A minibinder against an integrase SAM-like N-terminal domain-containing protein

The target is an integrase SAM-like N-terminal domain-containing protein from Nitrososphaerota, and the sequence used may be one domain of it. The site spans helices and loops, where aromatic and aliphatic side chains lie among several basic ones.

Target sequence: MINQRSVIIFNHAISSESTKTGYLNELKRFKEFYKIRDYDSLTTIEPKKLNIMIEDYIMSRIGKAERSSLNHSLSALDLFFSMNDITLNFKKIKKTQKQSCRC

Starting minibinder, 80 residues: PLPPVELSEEGARMLREIYGEPDMAGLYYPEDLELLERSPDAFLAEFIRHYVRIGAMPPSSLLKIPGFAELFERYKEARQ

Predicted complex (target, then binder):
């Protein structure tokens, strides 16, 4: 059981154990992408910078992950940060996800 | 066998700037920061292996390092 305050708050918003597991896995994947040492640290990142980091993370997975998997990741991150009182611009990130290759 | 990582002084400086940003450096694993201090080449090789292992492109900040994108592709090929 992850015992960090940010994760405890996040779990309070989820009633289904399968959803808790799925969303926690998405959060872990994001944290490991940046090799950040713990979950509470994620909540200390300046919101504008955090938004850029989430964009880069999604862009890193375009072409490797299905759109539904990317949407699942975004839902987990949105819930995690919103429950921890961090407001982010997910509309911009979703537009980036839909962008096609330019050549 | 994997191609060696040989960062230029500029590449090593850029890498240290990325992971030494105010408000971010304290969030990384101490072991990774110690590795960067000892050997930027070894640090970058470990991070390339990490992104290959998880099946993701590295963050845009790393892609800006001269020679990095080519090296990353060679690591992907060597893994196969």
């Amino acid at each position: 059981m992850i015992n960090q305050r940010s994760v405890i708050i996040f779990n309070h918003a989820i009633s289904s154990e399968s959803t808790k597991t799925g969303y926690l896995n998405e959060l872990k994947r994001f944290k490991e992408f940046y090799k950040i040492r713990d979950y509470d640290s994620l909540t200390t990142i300046e919101p504008k910078k955090l938004n850029i980091m989430i964009e880069d993370y999604i862009m890193s997975r375009i072409g490797k992950a299905e759109r539904s998997s990317l949407n699942h990741s975004l839902s987990a991150l949105d819930l995690f940060f919103s429950m921890n009182d961090i407001t982010l611009n997910f509309k911009k990130i979703k537009k980036t996800q839909k962008q096609s290759c330019r050549c | 066998p994997l191609p060696p990582v040989e960062l230029s002084e500029e590449g090593a400086r850029m890498l240290r700037e990325i992971y030494g940003e105010p408000d971010m450096a304290g969030l990384y694993y101490p072991e990774d920061l110690e590795l960067l201090e000892r050997s930027p080449d070894a640090f970058l090789a470990e991070f390339i292996r990490h992104y290959v292992r998880i099946g993701a492109m590295p963050p845009s900040s790393l892609l800006k390092i001269p020679g990095f994108a080519e090296l990353f592709e060679r690591y992907k090929e060597a893994r196969q």

At the outset, a binder loop that includes Met24, Leu27, Tyr28 and Tyr29 runs along target Ile36, Arg37 and Ile45. The binder's third helix meets target Phe33 and Lys35, and the residues after it reach target Asp56 and Ser60. All structures and outcomes here are computed, with a prediction rather than an assay deciding each comparison. Mutations are always in the binder, and each mutant is made from, and compared with, the best design so far.

1. If the binder is given Leu27His/Tyr29Asp/Asp32Glu, it is predicted to bind the target far less strongly. In the loop, His27 keeps leucine's backbone hydrogen bond to target Arg37 and adds a bond to target Thr44. In the second helix, Glu32 preserves the salt bridge to target Lys35. The clearest loss is at position 29, where tyrosine hydrogen-bonds to target Lys31 and lies across Lys35, Ile36 and Arg37, while the short aspartate reaches only Arg37. Losing the ring may explain the result, although the mutations are not tested separately.

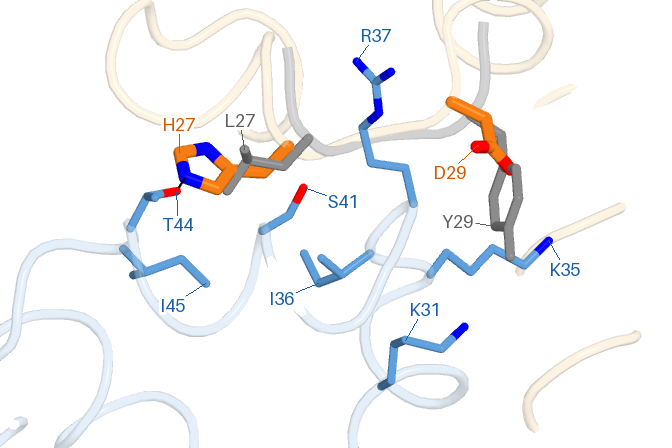
Leu27His and Tyr29Asp near target Lys31, Lys35, Arg37 and Ile45, with old side chains in gray, new ones in orange and target residues in blue. Throughout, dashed lines are the polar contacts of just the one model drawn; a bond that most other predictions lack is treated as absent in the text.

2. Glu21Gln/Leu27Phe/Met57Ile leaves the design a weaker binder in the prediction. All three positions are in loops. Neutral Gln21 gives up the salt bridge to target Lys49, and Ile57 still touches target Ser60 but loses methionine's backbone hydrogen bond to it. Phe27 retains leucine's contacts and also reaches target Thr44. The cost could lie in the lost polar contacts or in the bulkier ring.

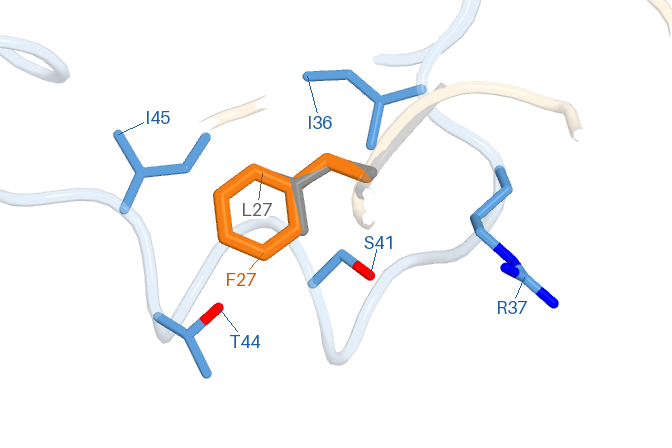
Leu27Phe beside target Ile36, Arg37, Ser41, Thr44 and Ile45.

3. Tyr28Asn: a far worse binder, as modelled. The loop tyrosine rests against target Ile36, whereas asparagine hydrogen-bonds to the backbone of target Tyr34 and Lys35. Nearby, binder Met24 leaves target Ile45 and Met53, and binder Tyr29 loses its bond to target Lys31. The new hydrogen bonds apparently cannot replace a large ring, which may help to shape the whole loop.

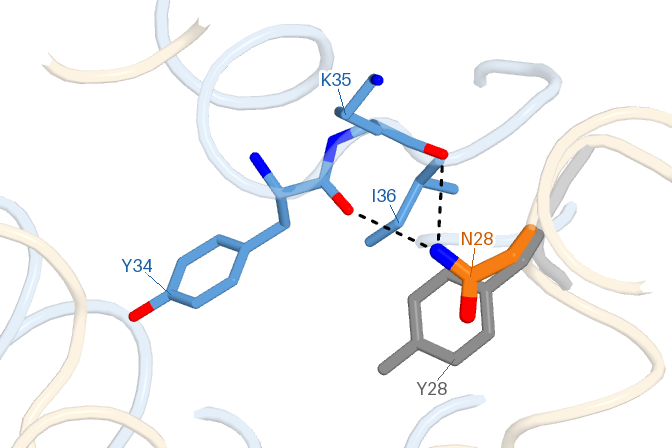
Tyr28Asn with target Tyr34, Lys35 and Ile36.

4. When Leu15Val is put into the binder, predicted affinity roughly holds. Neither side chain at this first-helix position makes lasting contact with the target. Elsewhere, binder Met24 and Tyr28 lose some packing, while binder Asp23 and Glu46 gain salt bridges to target Lys49 and Lys35, respectively. These shifts may cancel or simply matter little, and the starting design is retained.

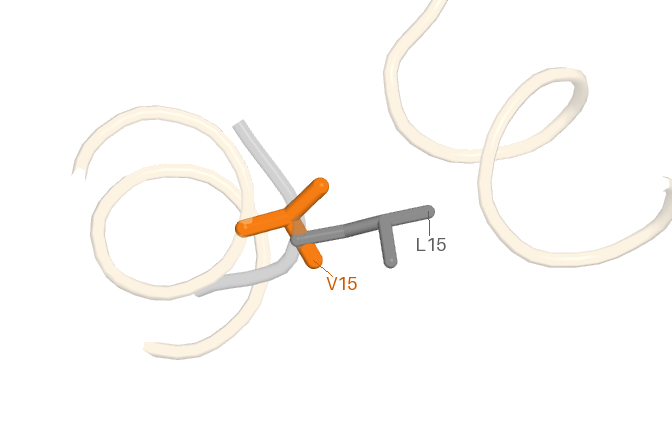
Leu15Val, with no target residue close enough to be drawn.

5. With Tyr51Phe, the binder is expected to bind less strongly. This third-helix tyrosine both leans on target Phe33 and hydrogen-bonds to its backbone. Phenylalanine keeps the packing but has no hydroxyl to make the bond. Binder His50 picks up a bond to the same backbone without rescuing the design. The hydroxyl therefore seems valuable, though binder Met24 also loses its packing in this mutant.

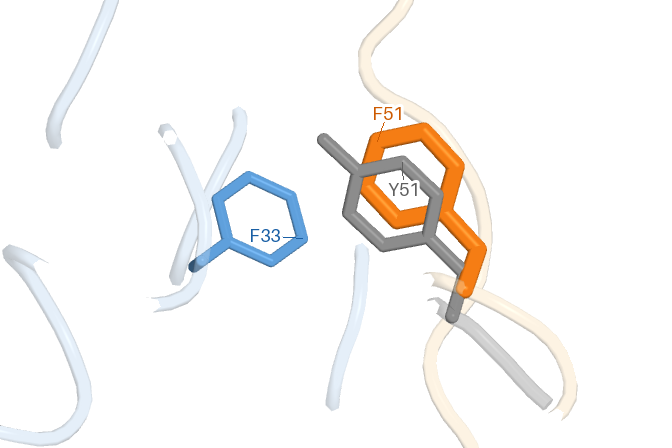
Tyr51Phe next to target Phe33.

6. Met24Phe/Leu27Ser/Ala56Arg makes the design a weaker predicted binder. Among these loop residues, Phe24 covers the same target side chains as methionine. Ser27 keeps the backbone bond to target Arg37 but lacks leucine's reach to target Ser41 and Ile45. Arg56 retains alanine's contacts while bringing a positive charge close to target Arg61. Lost nonpolar packing and charge repulsion are both plausible causes.

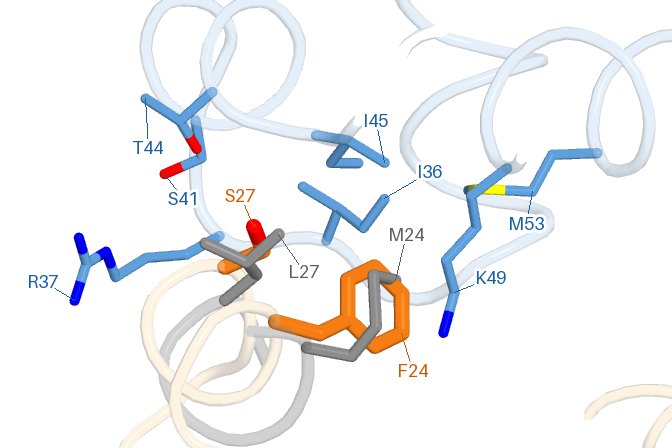
Leu27Ser and Met24Phe with target Ile36, Arg37, Ile45, Lys49 and Met53.

7. Glu21Ala/Leu27Met/Pro59Arg: a worse binder by prediction. Ala21 cannot form glutamate's salt bridge to target Lys49, although binder Asp23 takes it over. Met27 preserves leucine's contacts, and Arg59 lies against target Phe33 and Tyr34 as proline does. The contacts offer no clear explanation. Replacing a rigid proline may loosen the loop that leads into the fourth helix.

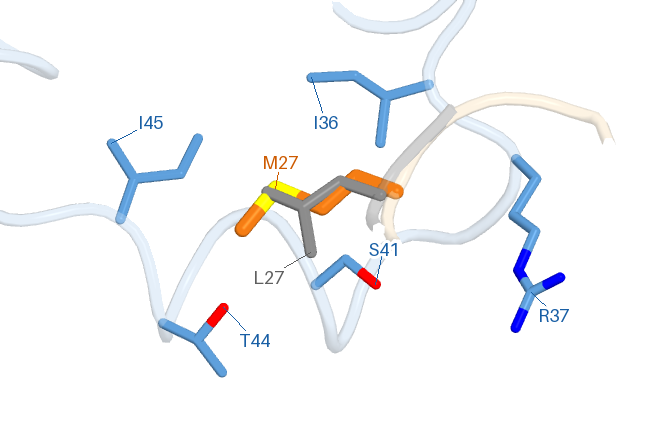
Leu27Met among target Ile36, Arg37, Ser41, Thr44 and Ile45.

8. When Lys64Glu is introduced, computed affinity stays about the same. This fourth-helix position has no persistent target contact with either charge, which probably explains why the reversal is tolerated. The mutation is not carried forward.

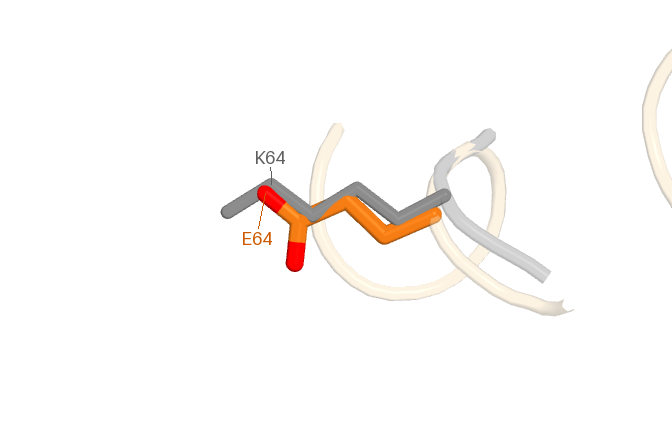
Binder Lys64Glu, with no target residue near enough to show.

9. If the binder carries Arg79Met, it is predicted to bind more strongly. Position 79 lies in the fifth helix, near the end of the chain, and neither residue engages the target, so contacts do not explain the gain. An indirect effect on the helix is possible. This mutant becomes the best design so far.

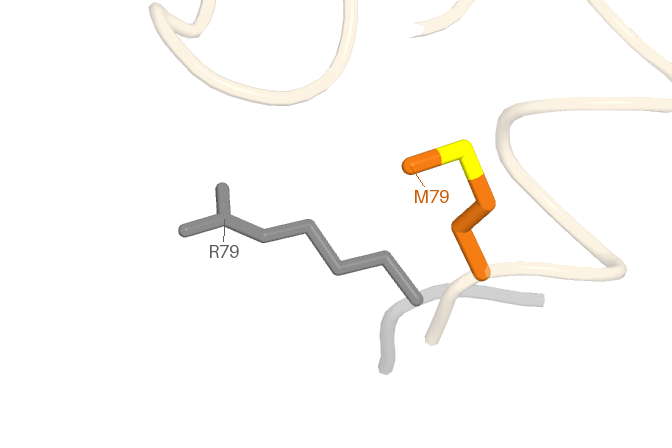
Arg79Met, with no target residue within drawing distance.

10. Glu37Lys leaves the design, which now carries Met79, about as good a binder in the model. Neither glutamate nor lysine at this second-helix position holds on to the target, so its charge appears to matter little. The best design so far is unchanged.

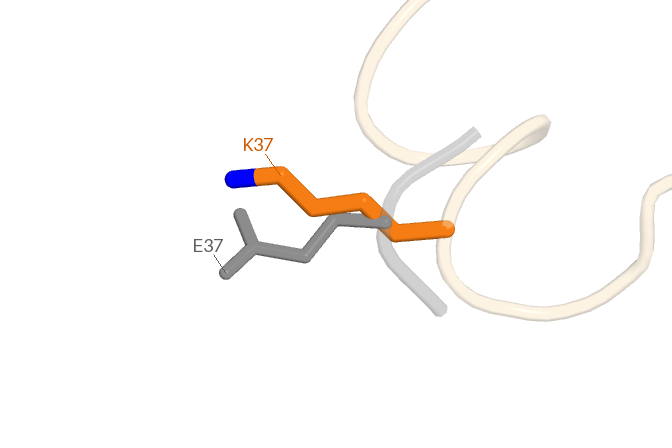
Glu37Lys, with no target residue close enough to appear.

11. Leu33Gln: essentially no change in predicted binding. This second-helix position is also off the interface before and after. Binder Met24 loses contact with target Ile45, and binder Tyr29 loses its hydrogen bond to target Lys31, suggesting that neither interaction is essential. The mutation is not kept.

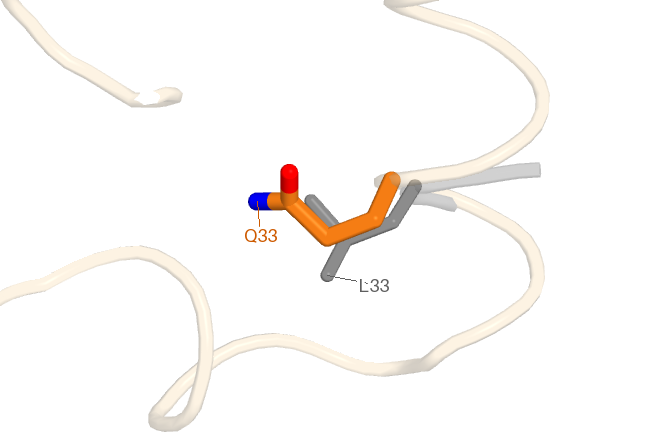
Leu33Gln, with no target residue near enough to draw.

12. When Gly26Ser/Glu37Lys/Phe47Trp goes into the binder, predicted affinity rises. Ser26, like the loop glycine it replaces, only grazes the target, and Lys37 makes no lasting contact. In the third helix, Trp47 lies on target Lys35 as phenylalanine does, offering a broader aromatic face to the long lysine side chain. New hydrogen bonds join binder Tyr29 and His50 to the backbones of target Arg37 and Phe33, respectively, and the backbone of binder Ile54 to target Lys64. Meanwhile, binder Glu21 loses its salt bridge and binder Met24 much of its packing. Since Glu37Lys alone is neutral, the gain probably comes from Ser26, Trp47 or the combination. All three mutations join Met79 in the best design so far.

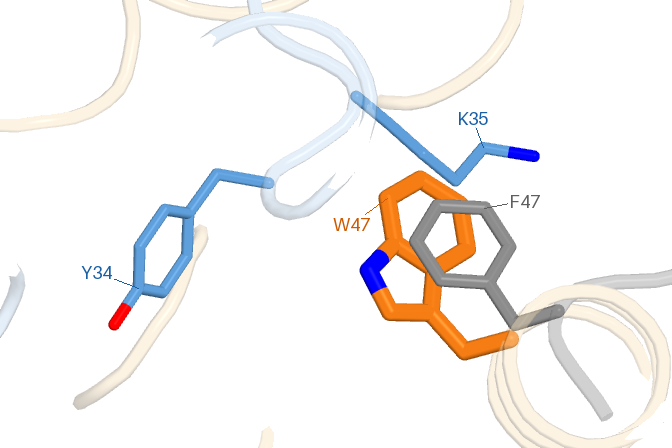
Phe47Trp beside target Tyr34 and Lys35.

13. If this design is changed by Leu27Met/Trp47Tyr/Tyr51Phe, it is expected to bind less strongly. Met27 keeps leucine's contacts except that with target Ile36, and Tyr47 still rests on target Lys35. Phe51 again lacks the hydrogen bond to the backbone of target Phe33, and the recently gained bonds from binder Tyr29 and Ile54 disappear. The result agrees with that of Tyr51Phe alone, though the other mutations may contribute.

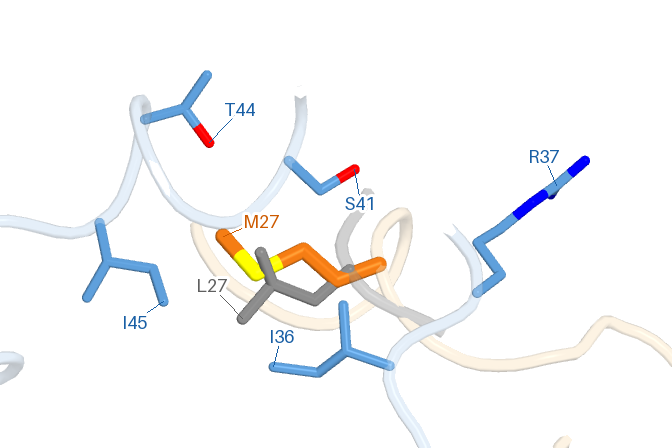
Leu27Met near target Ile36, Arg37, Ser41, Thr44 and Ile45.

14. Met24Leu/Leu27Ile/Tyr29Leu leaves a weaker binder, as computed. Leu24 sits against target Lys49, which methionine only brushes, and Ile27 reproduces leucine's contacts. Leu29 still touches target Arg37 but loses tyrosine's hydrogen bond to its backbone, and binder Ile54 loses its bond to target Lys64. As in the first mutant, removing Tyr29 is a likely but unproven cause.

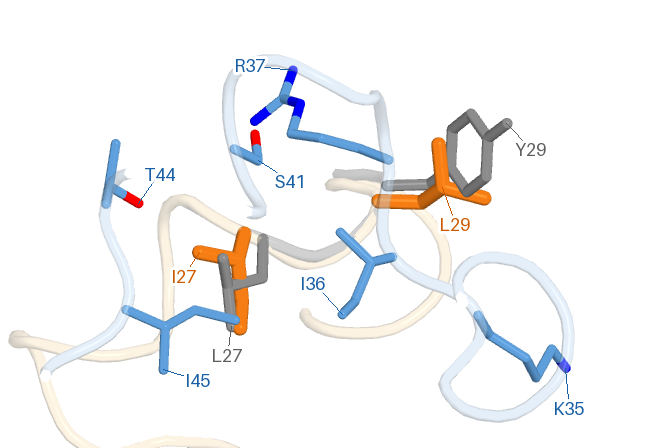
Leu27Ile and Tyr29Leu with target Lys35, Ile36, Arg37, Ser41 and Ile45.

15. Asp23Arg: little or no change in modelled binding. In the best design so far, this loop aspartate forms a salt bridge with target Lys49, whereas arginine finds no stable partner. The bridge seems to contribute little, as is common for ion pairs that compete with water. Asp23 stays.

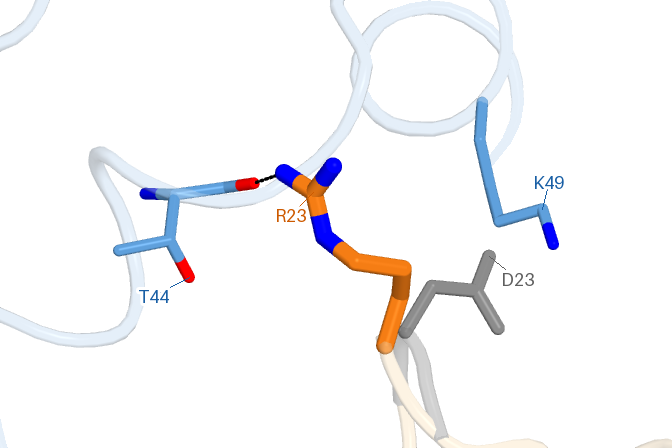
Asp23Arg near target Thr44 and Lys49.

16. When Tyr28Gln is put into the binder, predicted affinity falls steeply. Tyrosine here makes only glancing contact with the target from Tyr34 to Arg37. Glutamine settles against target Arg37, but the binder shifts on the target and loses the hydrogen bonds made by its Tyr29 and Ile54. Together with Tyr28Asn, this suggests that the tyrosine matters more for holding the loop in shape than for its direct contacts.

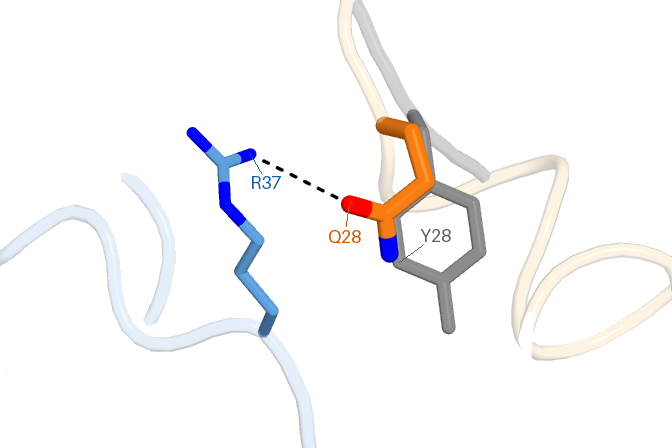
Tyr28Gln beside target Arg37, with the old binder superimposed on the new pose.

17. With Glu9Asp/Leu15Val/Asp23Arg, the binder is predicted to bind about as strongly as before. Positions 9 and 15, in the first helix, remain off the interface. Arg23 gives up the salt bridge to target Lys49 and merely skims target Thr44 and Glu46. This matches the neutral results of Leu15Val and Asp23Arg alone, and none of the mutations is kept.

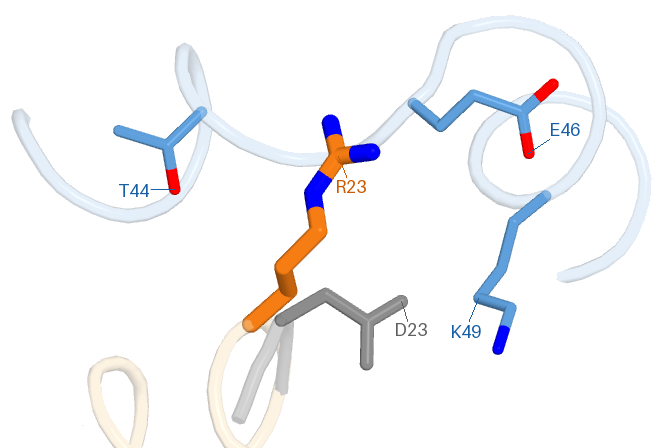
Asp23Arg with target Thr44, Glu46 and Lys49.

The best design overall is mutant 12, which carries Gly26Ser/Glu37Lys/Phe47Trp/Arg79Met. It is predicted to bind better than the starting design, and its interface is modelled with confidence.

Final sequence: PLPPVELSEEGARMLREIYGEPDMASLYYPEDLELLKRSPDAFLAEWIRHYVRIGAMPPSSLLKIPGFAELFERYKEAMQ

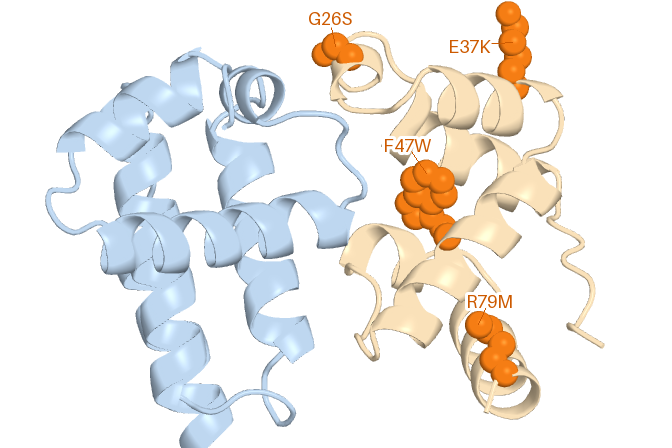
The final complex, with the target in pale blue, the binder in pale orange and the side chains that differ from the start as orange spheres.

The predictions favor a binder that covers the target from Phe33 to Arg37 with aromatic and nonpolar side chains while hydrogen-bonding to its backbone. The firmest evidence is for tyrosine at binder position 28, which appears to support the loop, and at 51, where the ring and hydroxyl both meet target Phe33. Tyrosine at 29 and leucine at 27 also seem preferred, the leucine fitting against target Ile36, Ser41 and Ile45. Tryptophan at 47 appears to suit target Lys35. These last three preferences rest only on combined mutations. Binder His50, Ile54 to Met57, Pro59 and Ser60 complete the interface, reaching target Glu32 to Tyr34, Asp56, Ser60 and Lys64, though none is tested alone. Binder Met79 helps without any direct contact.

The predictions weigh most heavily against small polar amides at position 28, and also against removing the hydroxyl at 51. Replacing Tyr29 or Leu27, or placing arginine at 56 or 59, is suspect but not isolated. Charge reversals at binder positions 23, 37 and 64 make little difference, so despite its basic residues, this site appears to reward close packing and backbone hydrogen bonds more than a salt bridge to target Lys49.